Student: The target is a phage gp6-like head-tail connector protein from Thermoactinomycetaceae.

Target sequence: MEELVNVVTLEEAKHHLRVEINEDDTYIESLIQVASQQAGTYTRRPWSYYGANVPLPIKQAILLIIGHLYENRESGTIPLQAEYLLQPYKLWLL

Starting binder: SNKSKAELEAELARAKAEFAEAQAEEEAVMDSIMEEIEAINEEQGGNMSEDEFIALLNKLSEKYLGDPNKKLYEKYDKAKEVKEELQ

This is the structural model for those sequences.
Amino acid sequence: MEELVNVVTLEEAKHHLRVEINEDDTYIESLIQVASQQAGTYTRRPWSYYGANVPLPIKQAILLIIGHLYENRESGTIPLQAEYLLQPYKLWLL
Amino acid sequence: SNKSKAELEAELARAKAEFAEAQAEEEAVMDSIMEEIEAINEEQGGNMSEDEFIALLNKLSEKYLGDPNKKLYEKYDKAKEVKEELQ
């Protein structure tokens, strides 16, 4: 059930990265998928939980992660500010 | 333990409800922070840099998320304590 992996569009990602050319489109699409996966791992919720209504803070966190990965290809951690944005939506283990 | 299992289960349900409320409160505060940042971005023409966004997020989070986040952890810790007592 991964129909919402593209929570952030290619256009949104390119605008965030300030990339106007199309030569990196496939690479940026791969970053969208990785960043979306990292955000989902942090919240511990499947994307189907949100349906069509992904909260803006989550979309922005994914954009920050994309920016981080675009500059740092091997980073395994998400930026602190992305954590701030994701924390309210985290499924807490009780 | 001096409490019955039924009393602990009721206490746990109450603690979980309070935690859920605290989480919803933190979510609402973050949504408001994002709306404020987006309004600033729109007013300046939609060209806010990542560094500008981070600076505003840090400032608004420090101002508005401290108390809700503290309350969230307190409610989580309470629910966790009750759950552990049930074991």
């Amino acid at each position: 059930m991964e129909e919402l992996v593209n929570v952030v569009t290619l256009e949104e990602a390119k605008h965030h990265l300030r990339v106007e050319i199309n030569e990196d489109d496939t690479y940026i699409e791969s970053l969208i998928q990785v960043a979306s996966q990292q955000a989902g791992t942090y919240t511990r919720r499947p994307w189907s939980y949100y349906g069509a209504n992904v909260p803006l803070p989550i979309k922005q966190a994914i954009l920050l992660i994309i920016g981080h990965l675009y500059e740092n290809r091997e980073s395994g951690t998400i930026p602190l500010q992305a954590e701030y944005l994701l924390q309210p939506y985290k499924l807490w283990l009780l | 333990s001096n409490k019955s299992k039924a009393e602990l289960e009721a206490e746990l349900a109450r603690a979980k409800a309070e935690f859920a409320e605290a989480q919803a409160e933190e979510e609402a505060v973050m949504d408001s922070i994002m709306e404020e940042i987006e309004a600033i971005n729109e007013e300046q023409g939609g060209n806010m840099s990542e560094d500008e966004f981070i600076a505003l997020l840090n400032k608004l989070s420090e101002k508005y998320l401290g108390d809700p986040n503290k309350k969230l952890y307190e409610k989580y810790d309470k629910a966790k304590e009750v759950k552990e007592e049930l074991q």

All structures and binding changes here are computed predictions, not measurements.

The first round mutates the binder's Glu26 to Leu and Asn58 to Asp. What is the predicted verdict: tighter, looser or the same?

Tutor: Tighter, so both enter the parent sequence. Leu26, in the first helix, rests on the target's Pro88 as Glu did, and its nonpolar side chain plausibly suits that ring better. Asp58, in the second helix, keeps the hydrogen bond to target Gln81 and adds packing there. Binder Asn69 also gains a hydrogen bond to target Gln87. Neither mutation can take sole credit.

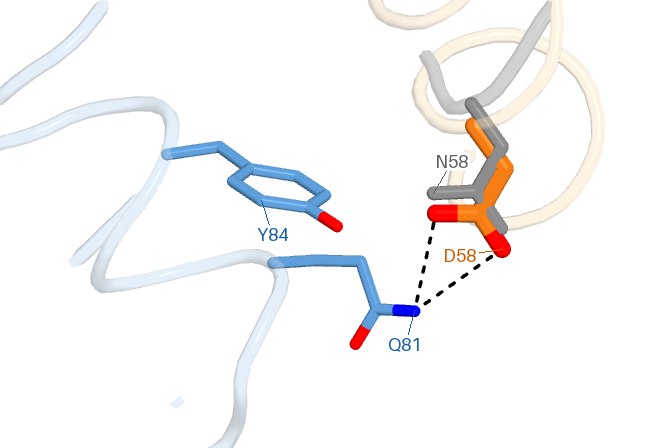
Asn58 to Asp beside target Gln81 and Tyr84, with the old side chain gray, the new one orange and target residues blue. The close-ups each come from a single predicted structure, whose polar contacts are dashed; the text follows the consensus of the predictions, so the two can differ.

Student: Does binding get better or worse with Glu50 to Asp and Lys83 to Trp?

Tutor: Worse, the prediction says. The shorter Asp50 still hydrogen-bonds to target His16 and touches Leu64, but stops packing against the histidine. Trp83 loses lysine's contact with target Leu94. Either loss could matter.

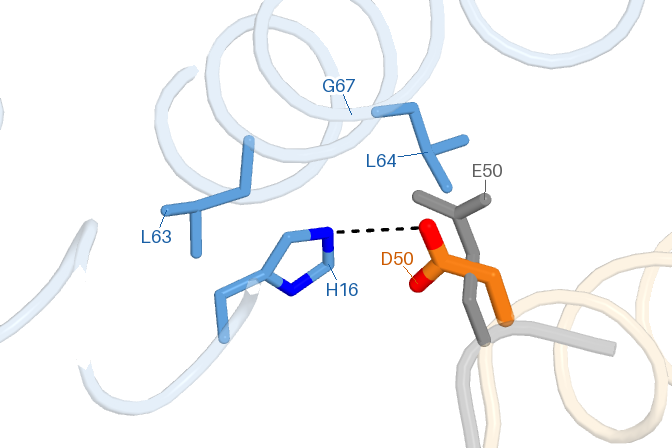
Glu50 to Asp near target His16 and Leu64.

Student: Does Glu27 to Arg strengthen the binder's hold?

Tutor: Yes, predicted binding strengthens, and Arg27 is kept. Like Glu, it lies against target Pro88 and Tyr89, but it also donates a hydrogen bond to the Pro88 backbone. That bond may outweigh the nearby like charge of target Arg45.

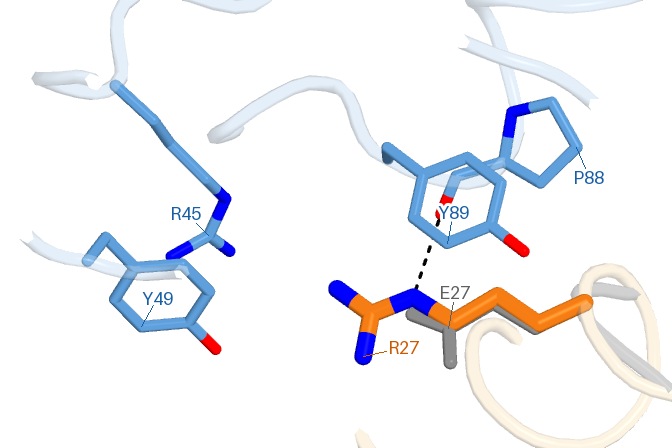
Glu27 to Arg with target Arg45, Pro88 and Tyr89.

Student: Classify Phe53 to Leu as affinity-enhancing, affinity-reducing or neutral.

Tutor: Strongly affinity-reducing in the model. Phe53 spans the target's Gln60, Leu64 and Leu85, whereas Leu reaches only Leu56. The binder shifts, forming a salt bridge from its Glu50 to target Lys59 but losing first-helix contacts with target Pro88 and Tyr89. The broad ring seems to hold the binder in position.

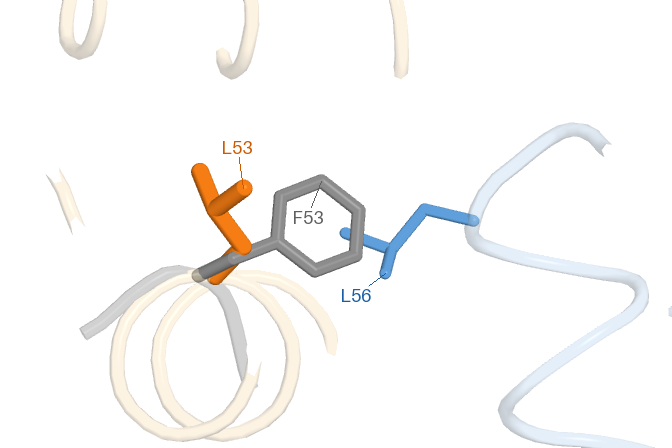
Phe53 to Leu near target Leu56, with the old binder laid onto the new pose.

Student: Tell me whether Glu50 to His affects binding.

Tutor: It seems to: predicted binding weakens. His50 still touches target Leu64 but loses both the hydrogen bond and the packing with His16, and some first-helix contacts go too. A long, flexible carboxylate probably partners that histidine better.

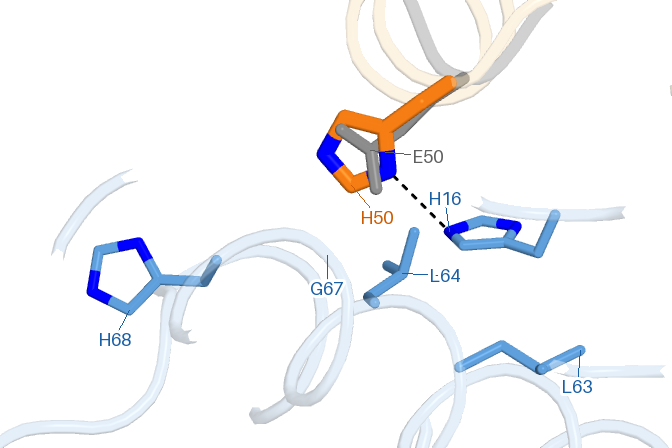
Glu50 to His near target His16 and Leu64.

Student: True or false: with Lys16 to Ile and Phe19 to His, the binder holds less tightly than the parent sequence.

Tutor: False; predicted binding is roughly equal, and neither is kept. Ile16 touches target Leu94 as Lys did. His19 retains phenylalanine's contact with target Trp92 but not Leu94. New packing elsewhere, including binder Tyr76 on target Leu93, may compensate.

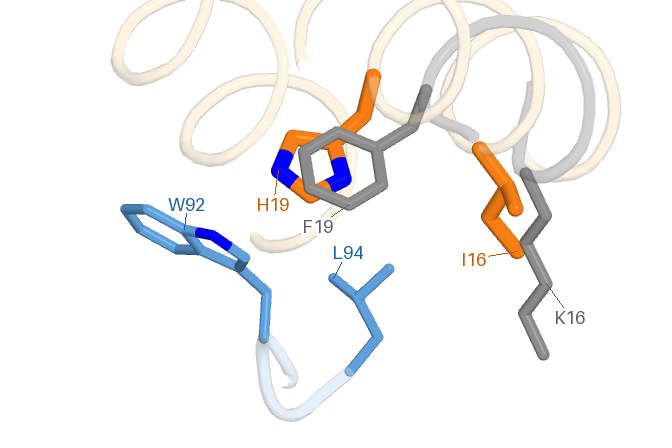
Lys16 to Ile and Phe19 to His beside target Trp92 and Leu94.

Student: Your verdict on Ile54 to Thr with Leu57 to Pro?

Tutor: Far looser, by prediction, with no reliable bound arrangement. In the parent sequence both residues pack against target Gln81, and Leu57 also meets Leu85. Threonine offers less nonpolar surface and proline tends to break helices, but their effects can't be separated here.

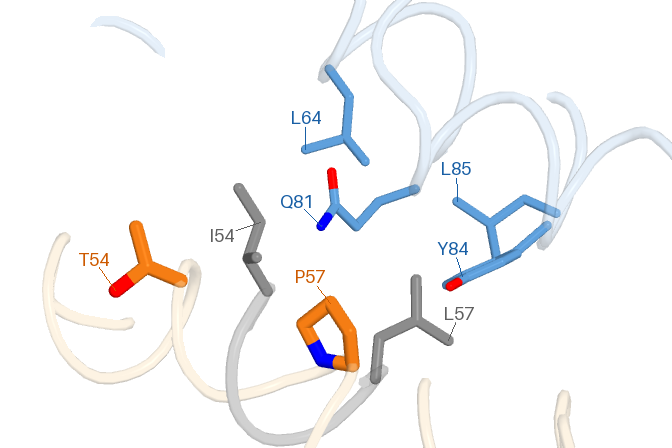
Ile54 to Thr and Leu57 to Pro, laid onto the earlier pose near target Gln81 and Leu85.

Student: Is Leu57 to Lys better or worse?

Tutor: Much worse, most likely: the model cannot place this binder with confidence. Lysine suits a helix, but would put a charge where leucine covers the target's nonpolar Leu85, which is probably costly.

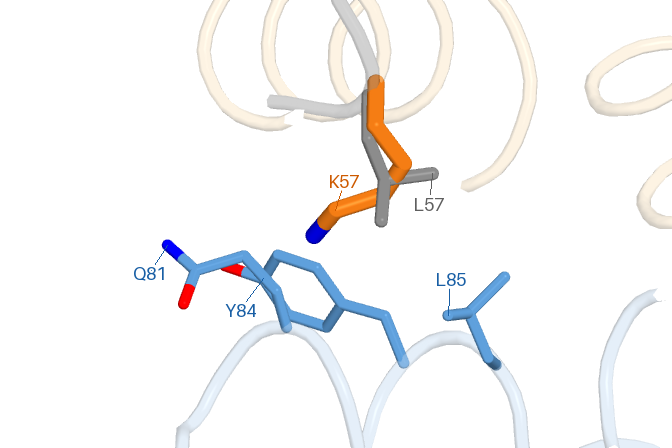
Leu57 to Lys, laid onto the earlier pose near target Gln81, Tyr84 and Leu85.

Student: Does Ser61 to Tyr strengthen binding?

Tutor: Yes, in the prediction, and it joins the parent sequence. Serine only grazes target Tyr84. Tyrosine packs against it and hydrogen-bonds to target Gln87, apparently outweighing lost contacts from binder Gln23 to target Pro88 and binder Glu38 to target Leu56.

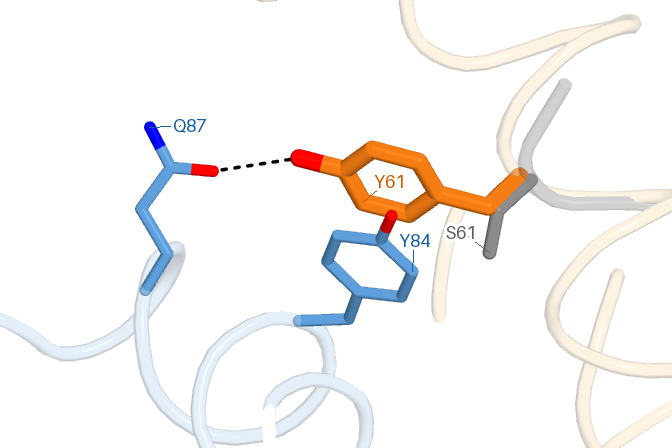
Ser61 to Tyr beside target Tyr84 and Gln87.

Student: How would you classify Leu72 to Ala?

Tutor: Affinity-reducing, as computed. Leu72, in the second helix, leans on the target's Trp92. Alanine makes no lasting contact, presumably because it is too short to reach the ring.

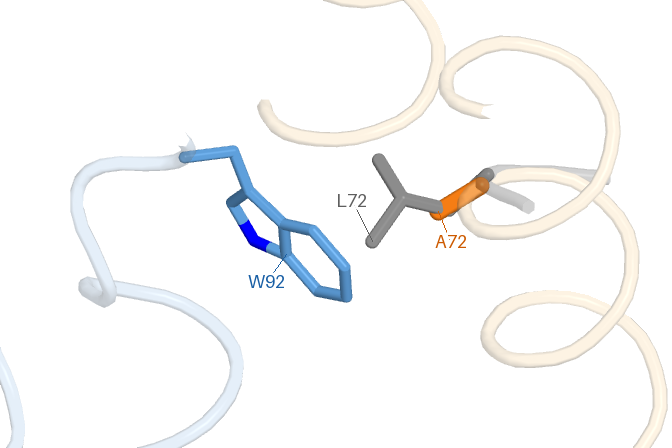
Leu72 to Ala beside target Trp92.

Student: Does Asn69 to Arg affect binding?

Tutor: It appears to: modelled binding weakens. Asn69 hydrogen-bonds to target Gln87, which arginine hardly reaches. Binder Tyr73 picks up a bond to Gln87, evidently without making up the loss. The compact amide seems the better fit.

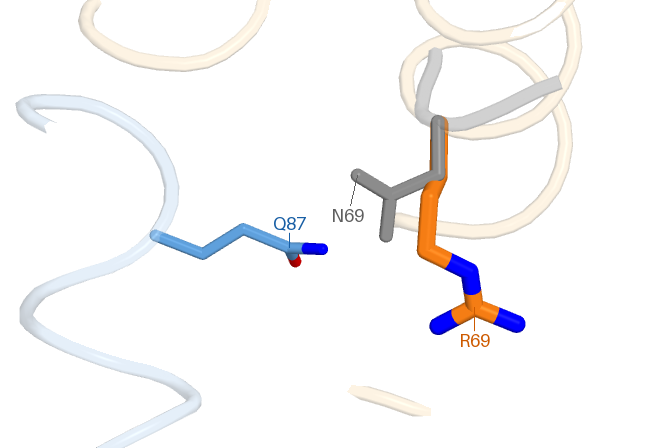
Asn69 to Arg beside target Gln87.

Student: True or false: Leu26 to Trp with Arg27 to Tyr binds less tightly than the parent sequence.

Tutor: True, far less tightly by prediction, and no dependable complex emerges. Both original residues lie on target Pro88. Two bulky rings may crowd that spot, and tyrosine may not reproduce arginine's backbone hydrogen bond.

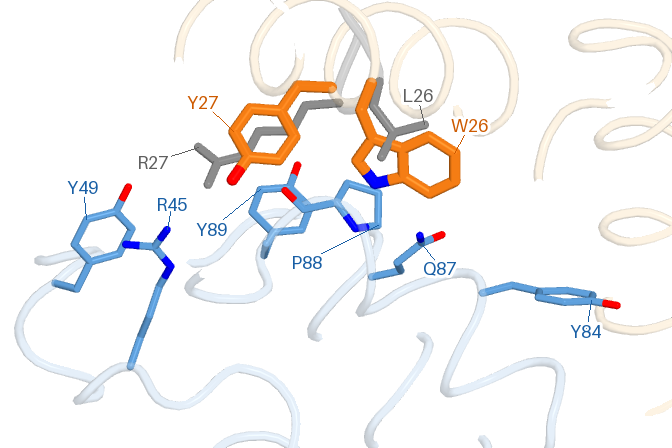
Leu26 to Trp and Arg27 to Tyr, laid onto the earlier pose around target Pro88 and Tyr89.

Student: Leu57 to Ile: tighter, looser or the same?

Tutor: Predicted to be much looser. Isoleucine keeps the contact with target Gln81 but misses Leu85. Binder Phe53 also loses Leu85, and binder Asn47 loses its backbone hydrogen bond to target Arg18. Since proline and lysine also fare badly, this site seems to need leucine's shape as well as its nonpolar character.

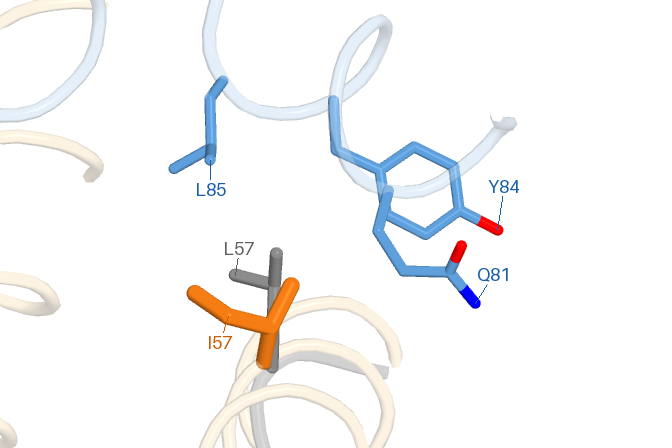
Leu57 to Ile near target Gln81, Tyr84 and Leu85.

Student: Is binding better or worse with Glu50 to Tyr and Tyr61 to Trp?

Tutor: Far worse, the model suggests. Tyr50 keeps target Leu64 but loses His16, while Trp61 keeps target Tyr84 but loses the hydrogen bond to Gln87. Both retain some packing and give up a polar partner, so the blame may be shared.

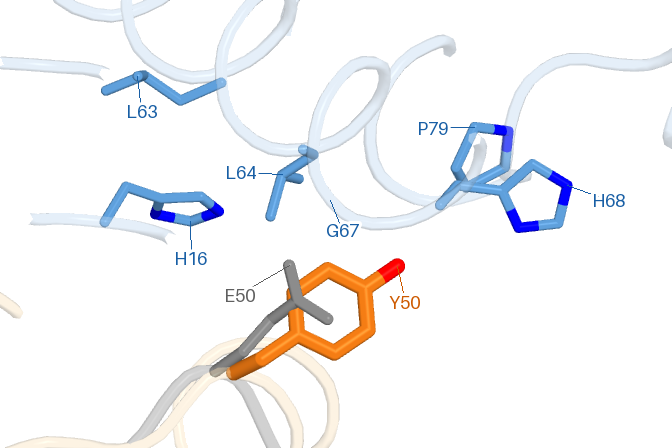
Glu50 to Tyr near target His16 and Leu64.

Student: Does Arg27 to Trp strengthen the hold?

Tutor: No, predicted binding gets much weaker, and the binder's placement becomes uncertain. With Leu26 untouched, a large ring at 27 is enough to do harm. The site by target Pro88 and Tyr89 probably prefers a slender, flexible chain such as arginine's.

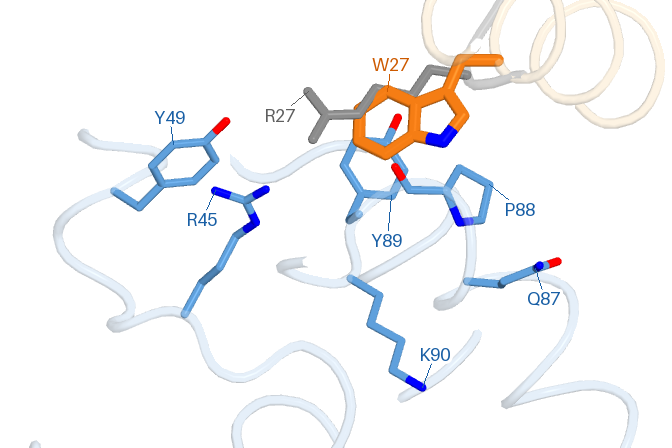
Arg27 to Trp, laid onto the earlier pose near target Arg45, Pro88 and Tyr89.

Student: Classify Tyr61 to Ala.

Tutor: Affinity-reducing, according to the prediction. Alanine still touches target Tyr84 but offers less surface and cannot hydrogen-bond to Gln87. Together with the serine and tryptophan variants, this suggests that tyrosine's ring and hydroxyl work as a pair.

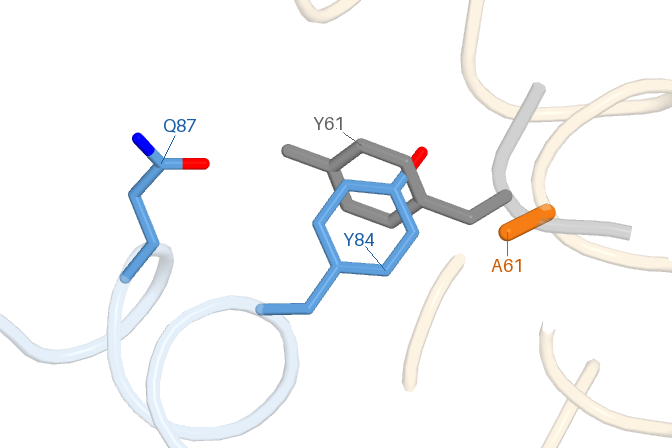
Tyr61 to Ala beside target Tyr84 and Gln87.

Student: Tell me whether Glu9 to Arg affects binding.

Tutor: It doesn't appear to in the model, so Glu9 stays. Neither side chain at this first-helix position makes lasting contact with the target, which likely explains why reversing the charge matters little.

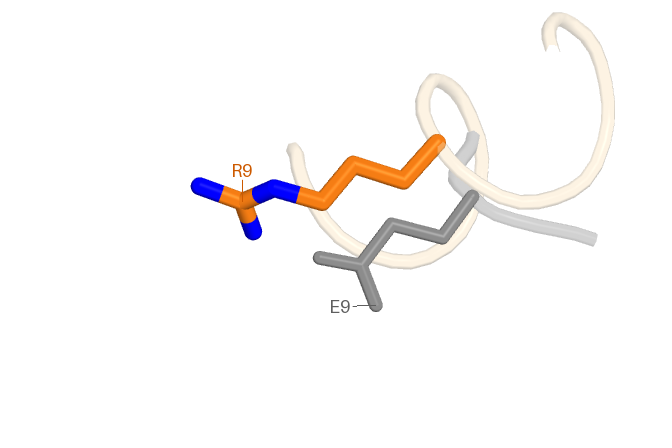
Glu9 to Arg, with no target residue close enough to draw.

Student: Which design is best overall?

Tutor: The one carrying Glu26 to Leu, Glu27 to Arg, Asn58 to Asp and Ser61 to Tyr. It is predicted to bind far better than the starting binder, with a confidently modelled interface.

Final sequence: SNKSKAELEAELARAKAEFAEAQAELRAVMDSIMEEIEAINEEQGGNMSEDEFIALLDKLYEKYLGDPNKKLYEKYDKAKEVKEELQ

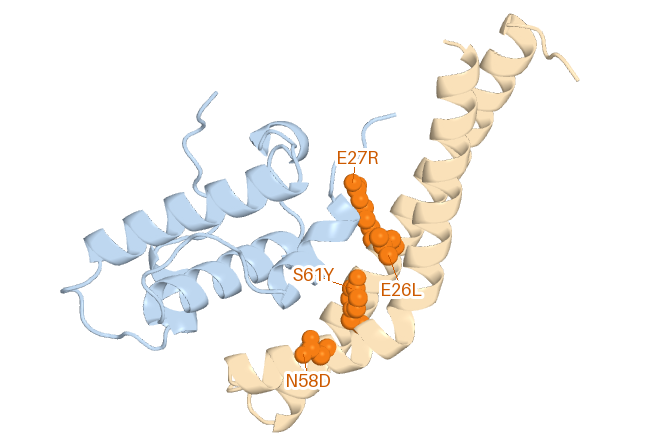
The final complex, with the target pale blue, the binder pale orange and side chains that differ from the start as orange spheres.

Student: What does this target want from a binder?

Tutor: The predictions favor a nonpolar center, with binder Phe53 and Leu57 covering the target's Leu64 and Leu85, and binder Leu72 against target Trp92. Around it they favor polar groups of the right reach: binder Glu50 for target His16, binder Asn69 for target Gln87, and binder Tyr61 for both Gln87 and Tyr84. Binder Arg27 suits the backbone of target Pro88. The binder's Leu26 and Asp58 are supported only as a pair.

The predictions argue against large rings at binder position 27, shrinking 53, 61 or 72, lengthening 69 to arginine, and replacing Glu50 or Leu57, even with a close relative such as isoleucine at 57.